# Antibody variants against an Oscillibacter DUF4313 domain-containing protein

Target, the DUF4313 domain-containing protein: MDIKSAPFHSPFGERELTVTVCSYAQNGRLAVSLLCKEDDFWEPYAFLTVNLPREPLQANEAFIKDFDENTGLLDFVLKNQLGTLCPDRGYSGRCAYPKIAFDMEKLREFDPEGVEKYLRKVQQKKRSPKGKER

Starting antibody Fv, with heavy (HC) and light (LC) chains each numbered sequentially: VH: QVQLQESGPGLVKPSQTLSLTCSFSGFSLSTVGKGVGWIRQPSGKGLEWLAHISYKDKKYYNPSLKSRLTISKDTSKNQVSLKITSVTAADTAVYFCARIAEGALILLSWGQGTLVTVSS VL: DIQMTQSTSSLSASVGDRVTITCRASQSVSNALNWYQQKPGKAVKLLIYWANMLFSGVPSRFSGSGSGTDYTLTISSLQQEDFATYFCQQSLSLPLTFGQGTKLEIK

Computed backbone of the complex, before any changes:
Amino acid sequence: MDIKSAPFHSPFGERELTVTVCSYAQNGRLAVSLLCKEDDFWEPYAFLTVNLPREPLQANEAFIKDFDENTGLLDFVLKNQLGTLCPDRGYSGRCAYPKIAFDMEKLREFDPEGVEKYLRKVQQKKRSPKGKER
Amino acid sequence: QVQLQESGPGLVKPSQTLSLTCSFSGFSLSTVGKGVGWIRQPSGKGLEWLAHISYKDKKYYNPSLKSRLTISKDTSKNQVSLKITSVTAADTAVYFCARIAEGALILLSWGQGTLVTVSS
Amino acid sequence: DIQMTQSTSSLSASVGDRVTITCRASQSVSNALNWYQQKPGKAVKLLIYWANMLFSGVPSRFSGSGSGTDYTLTISSLQQEDFATYFCQQSLSLPLTFGQGTKLEIK
Repeated sequence: MDIKSAPFHSPFGERELTVTVCSYAQNGRLAVSLLCKEDDFWEPYAFLTVNLPREPLQANEAFIKDFDENTGLLDFVLKNQLGTLCPDRGYSGRCAYPKIAFDMEKLREFDPEGVEKYLRKVQQKKRSPKGKER
Repeated sequence: QVQLQESGPGLVKPSQTLSLTCSFSGFSLSTVGKGVGWIRQPSGKGLEWLAHISYKDKKYYNPSLKSRLTISKDTSKNQVSLKITSVTAADTAVYFCARIAEGALILLSWGQGTLVTVSS
Repeated sequence: DIQMTQSTSSLSASVGDRVTITCRASQSVSNALNWYQQKPGKAVKLLIYWANMLFSGVPSRFSGSGSGTDYTLTISSLQQEDFATYFCQQSLSLPLTFGQGTKLEIK
């Protein structure tokens, strides 16, 4: 099983990361998480996105965390062309979160099944808007 | 290949300080994205997260116990230590250390645990 | 703080059974839900992370599902080595919190 991955160059060292795609149950928004390669297997590294439900987003957009444990991940997103930085930001408490317009076809290269599921849910919502389970 | 082992005093008297050490192998705390945390389980009860320390030396504490907890690391020895001050019978538990994926808050690998009893 | 509830403290089953263990969060945890297996005197093992991701080396008879506040762990065909206590844990925010555990016993 060949999983597409990309290099992460943090101030504290290097990791090989891959991308997984799903949706937040609360509002159906794009959720992106990262796995890291450990020897011969993949294990969870971090949540990339944050769910800020009062902030507006398009279906391919998400707010990301790029500070504290996620230091360097904005650069990872941009350098690997996973998306483009939007001019506006989301806010929660004293923290500001960059907004990324993700390239869904680029994400599909990393997680084709997850992207397909997500886009199917987005299309179903658009054609027949049902309330989400809680 | 990852292994963690807790060590502690076994028996501690009330009001004293409980000191615990987690010794580990198969990974380094200098590895980006990793941390080591402490979880405890009183007899017949659920698990309670206490604290964890990051590869960047950032420390996180359970707010309910924060004033009593101190976590530290010695990267050269592959050790993480936890101190709990002013112990009572409520601190009697099995204490576990675990490797944590810091950005996801997932406990990837655990030690076997060490029992600490607080008794007069 | 997010409270995690496993309403069933003990469950009896036989080898070969399909077993389902449930977990409820006091608020949505947005798939930040993990499952662990605990046996006395042994290291706790991660089974499932992010609600439905199987951890490396865990047998495929284990699966996770759910969303929002309601999550389940399923063992499709129970094996002798699966008799243990199972905990859910939310990883959405600190403090990390666990369910009380569900002990799976031989019927």

Every structure and binding outcome here is a computed prediction, not a measurement.

## The heavy chain's CDR-H1 loop

Problem: How does HC K34→E affect the antibody's recognition of the target?

Solution: Predicted recognition looks essentially the same. The lysine forms salt bridges with target E38 and E43 but sits near the positive target R15. Glutamate reverses the arrangement, pairing with R15 while lying near the negative E38. On this mixed surface, either charge seems to bring both attraction and repulsion. The starting design remains the best design so far.

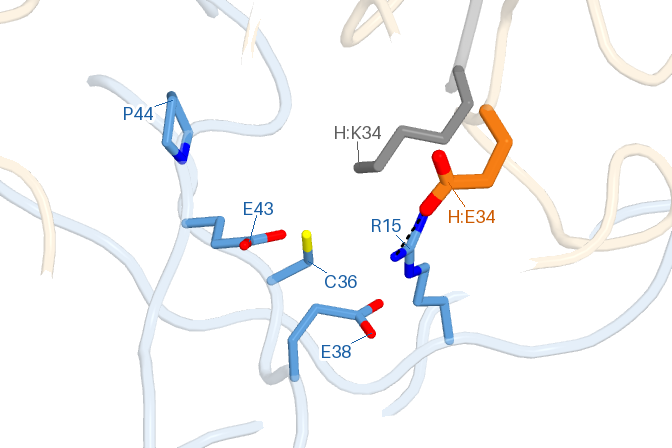
HC K34→E near target R15, E38 and E43, with the old side chain gray, the new one orange and target residues blue. These views use one predicted model apiece and draw its polar contacts as dashes; some don't hold up in repeat predictions, and the text doesn't count them.

Problem: Up, down or flat: where does binding go after HC V32→L?

Solution: Flat, by prediction. Valine rests against target F12, G13, R15 and Y45. Leucine keeps the backbone hydrogen bond to R15 and reaches target F8 and E14, but gives up Y45. The larger side chain apparently makes an even trade, and valine stays.

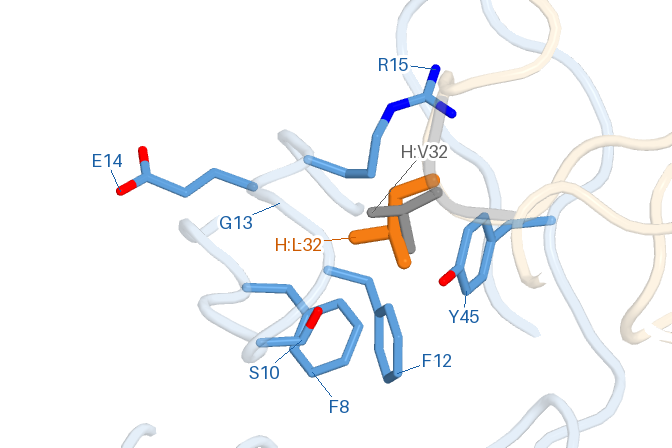
HC V32→L among target F8, F12, G13, E14, R15 and Y45.

Problem: What is HC S30→G likely to do to binding?

Solution: Likely nothing, according to the model. Serine only grazes target F12, and glycine makes no lasting contact, so there is probably little to lose. The edit is not kept.

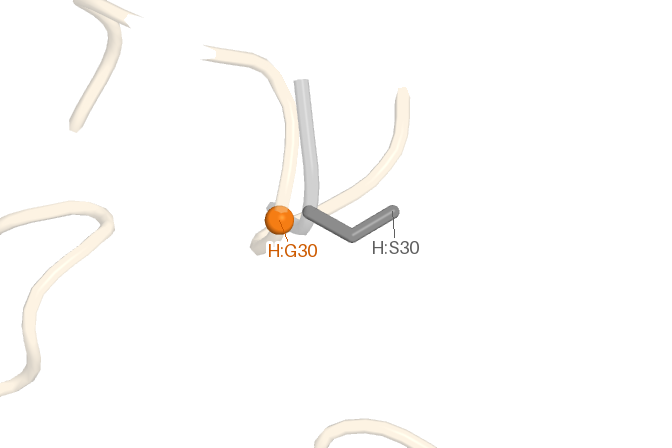
HC S30→G, with no target residue near enough to draw.

## The light chain's CDR-L1 and CDR-L2 loops

Problem: Does LC S30→D make the antibody stickier to the target?

Solution: Yes, it is predicted to be stickier. In CDR-L1, serine lies against target Y24. Aspartate keeps that contact and adds hydrogen bonds to target N51 and the backbone of target Q26. Its carboxylate reaches farther than a hydroxyl and offers two accepting oxygens, which plausibly suits this polar loop region. This mutant becomes the best design so far.

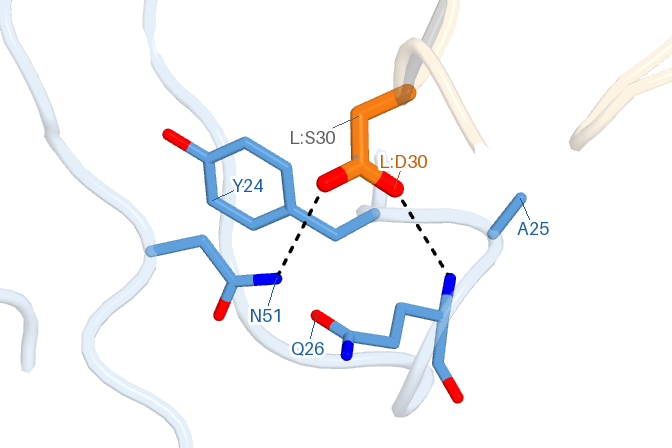
LC S30→D beside target Y24, A25, Q26 and N51.

Problem: Does LC D30→T weaken the interaction with the target?

Solution: Yes, it weakens the modelled interaction. Threonine still touches target Y24, but the hydrogen bonds to Q26 and N51 disappear, as does one from HC Y55 to the backbone of target E69. A short polar side chain seems insufficient here, and aspartate stays.

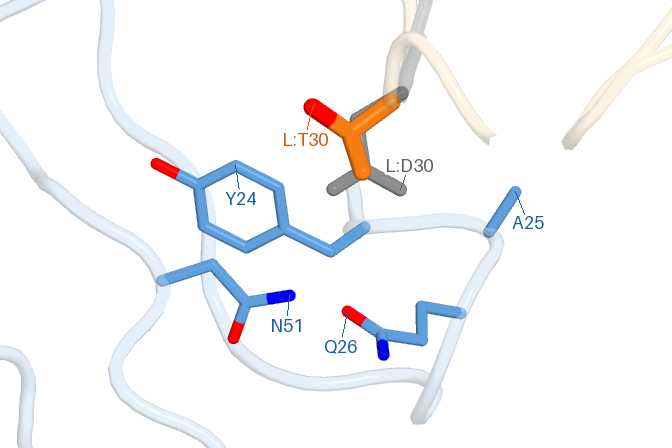
LC D30→T beside target Y24, A25, Q26 and N51.

Problem: What effect does LC A51→M have on recognition of the target?

Solution: Predicted recognition improves. Alanine at this CDR-L2 position has no stable contact, whereas the long, nonpolar methionine reaches target A25. LC N31 also gains contact with target Y24 and a hydrogen bond to the backbone of target S23, while the heavy chain has both gains and losses. The benefit may come from a closer fit along target S23 to A25. This mutant, which also carries LC D30, is now the best design so far.

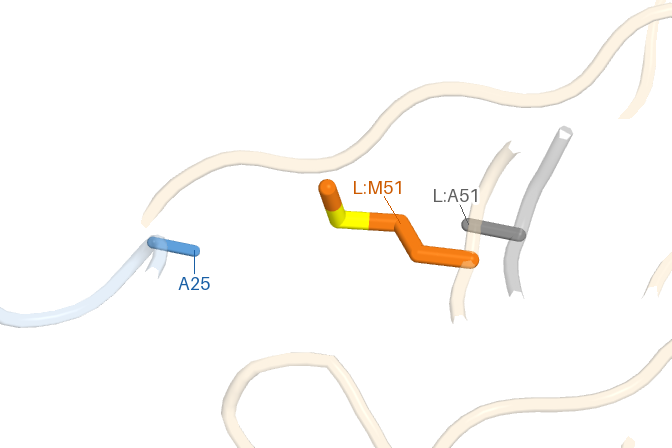
LC A51→M next to target A25.

Problem: With LC M51 in place, is binding up, down or flat after LC D30→T?

Solution: Down, in the prediction. Aspartate now hydrogen-bonds to target N51 and the backbones of both A25 and Q26. Threonine merely brushes Y24, Q26 and N51, and neighbouring LC N31 loses its bond to the A25 backbone. The methionine does not appear to make these bonds dispensable, and aspartate is retained.

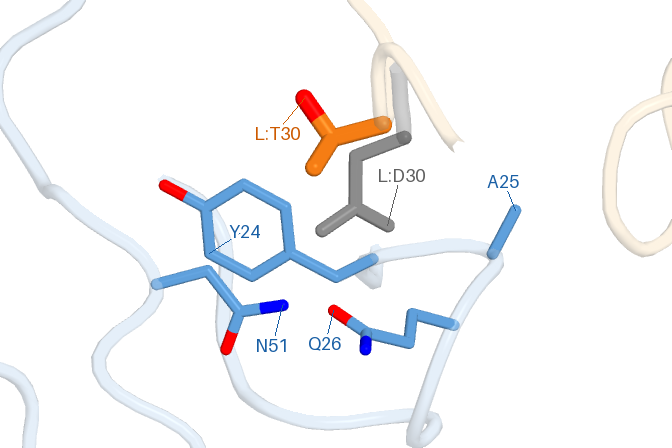
LC D30→T with target Y24, A25, Q26 and N51.

Problem: What is LC S56→T likely to do to binding?

Solution: No real change is expected. Both side chains sit against target F41 from CDR-L2, and threonine's extra methyl group finds no new partner. Serine stays.

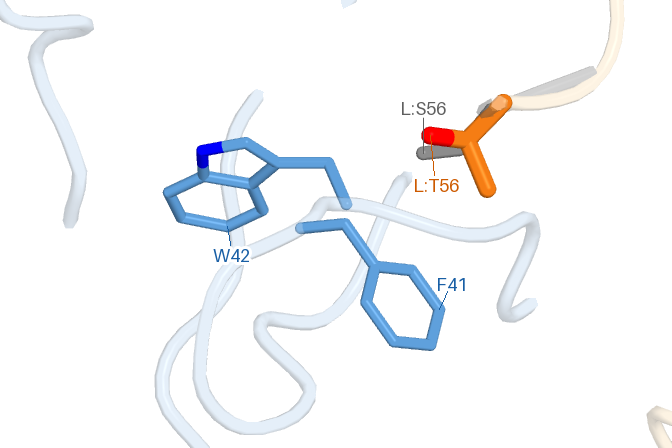
LC S56→T near target F41 and W42.

Problem: Does LC D30→N make the antibody stickier?

Solution: No, it is predicted to be about equally sticky. Asparagine lacks aspartate's bonds to the target backbone, but it keeps the hydrogen bond to target N51 and nestles against both Y24 and N51. LC S28 also gains a hydrogen bond to target Q26. Since asparagine is neutral and similar in shape, reach and hydrogen bonding probably matter more here than charge. The best design so far keeps aspartate.

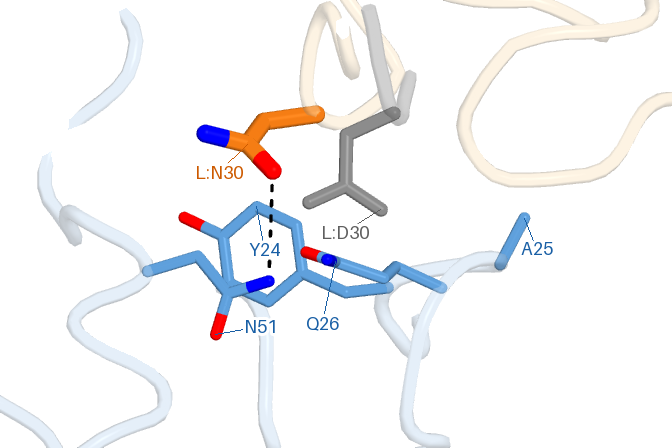
LC D30→N beside target Y24, A25, Q26 and N51.

Problem: Does LC D30→V weaken the interaction?

Solution: Yes, the computed interaction weakens. Valine touches target Y24, but its hydrocarbon side chain cannot hydrogen-bond to A25, Q26 or N51. LC N31 also loses its hold on Y24 and the A25 backbone, suggesting that the disturbance spreads along the loop. The edit is dropped.

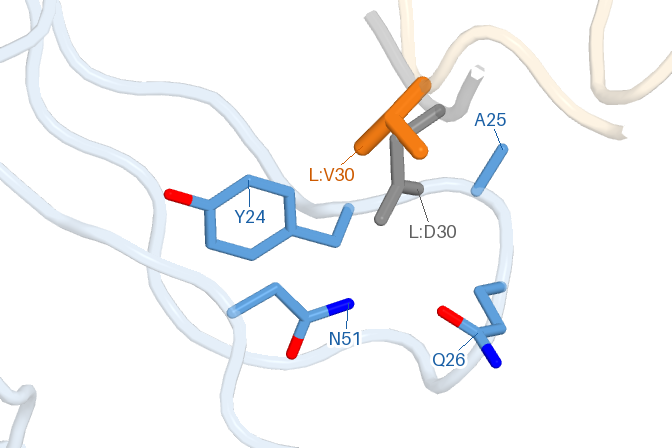
LC D30→V beside target Y24, A25, Q26 and N51.

Problem: How does LC S56→D affect recognition of the target?

Solution: Modelled recognition is essentially unchanged. Aspartate leans on target F41 just as serine does, and its charge gains no salt bridge. Serine is again retained.

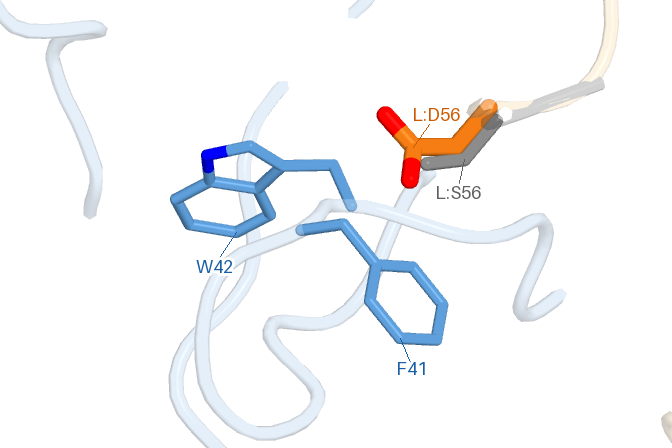
LC S56→D near target F41 and W42.

## Side chains facing the target's strands

Problem: Up, down or flat: what happens to binding after LC A32→E?

Solution: Predicted binding goes up. Both alanine and glutamate at this CDR-L1 position contact target F47, and the new charge has no evident partner, so the direct contacts do not explain the gain. Small shifts elsewhere may contribute: LC N31 meets target F47, HC A104 meets target P44, and HC E102 meets target E69. Meanwhile, HC K34 loses its salt bridge to target E43, and HC K56 its hydrogen bond to the backbone of target D68. This mutant becomes the best design so far.

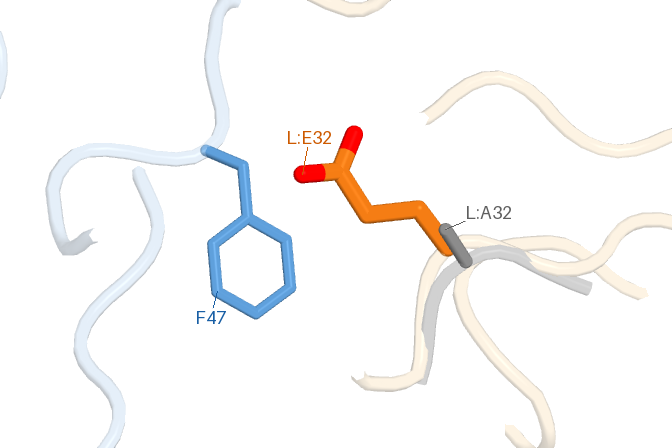
LC A32→E next to target F47.

Problem: Does HC V32→I make the antibody stickier?

Solution: No, the model finds it about equally sticky. Back in CDR-H1, isoleucine preserves all of valine's contacts, including target Y45, and adds target E14. As with leucine, the extra bulk seems to offer little, and valine stays.

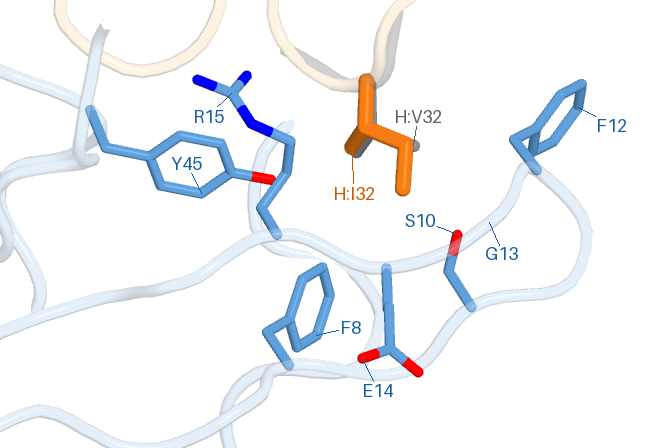
HC V32→I among target F12, G13, E14, R15 and Y45.

Problem: Does LC Y49→F weaken the interaction?

Solution: No, the predicted interaction is essentially unaffected. Either ring at this framework position lies against target L35 and P44, which suggests that the tyrosine hydroxyl contributes little. Tyrosine is kept.

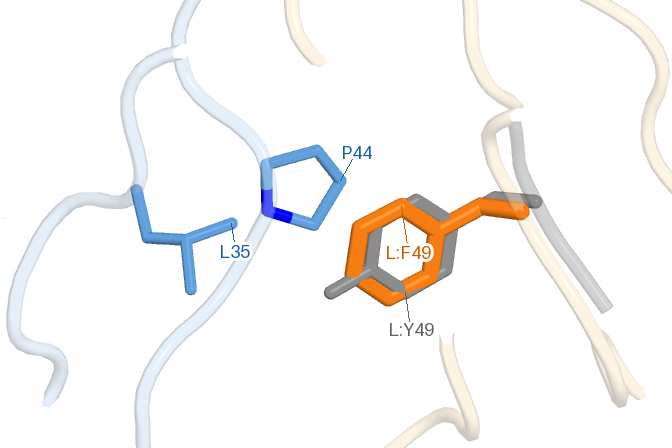
LC Y49→F against target L35 and P44.

## The whole interface

The best design overall combines LC S30→D, LC A51→M and LC A32→E. It is predicted to bind far better than the starting design, with a confidently modelled interface.

Its sequence: VH: QVQLQESGPGLVKPSQTLSLTCSFSGFSLSTVGKGVGWIRQPSGKGLEWLAHISYKDKKYYNPSLKSRLTISKDTSKNQVSLKITSVTAADTAVYFCARIAEGALILLSWGQGTLVTVSS VL: DIQMTQSTSSLSASVGDRVTITCRASQSVDNELNWYQQKPGKAVKLLIYWMNMLFSGVPSRFSGSGSGTDYTLTISSLQQEDFATYFCQQSLSLPLTFGQGTKLEIK

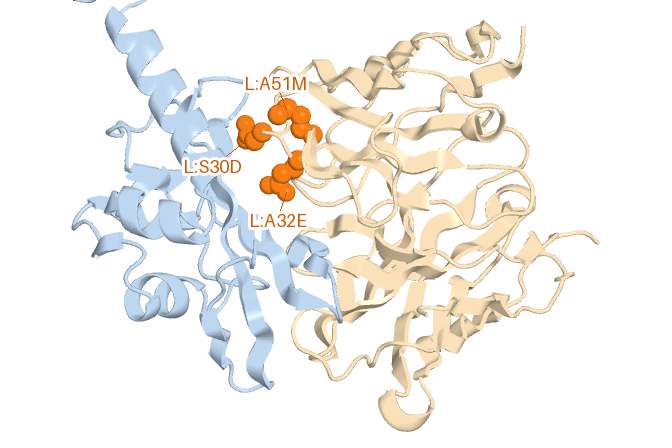
The final complex, with the target pale blue, the antibody pale orange and side chains that differ from the start as orange spheres.

The predictions favor a binder that covers the target's nonpolar patches. LC Y49 and W50 lay aromatic rings on target L35 and P44, and HC A104, I106 and L108 also gather around P44. HC V32, Y55 and K56 cover target F12, with valine, leucine or isoleucine serving about equally at HC 32. Alongside these, HC K34 and R99 form salt bridges with target E38 and E43, respectively.

The clearest preferences lie where the light chain meets target S23 to Q26, F47 and N51. Here the predictions favor aspartate or asparagine at LC 30 to hydrogen-bond with target N51, methionine at LC 51 to reach target A25, and glutamate over alanine at LC 32. They argue against serine, threonine or valine at LC 30, while the substitutions tried at HC 30, HC 34, LC 49 and LC 56 make little predicted difference.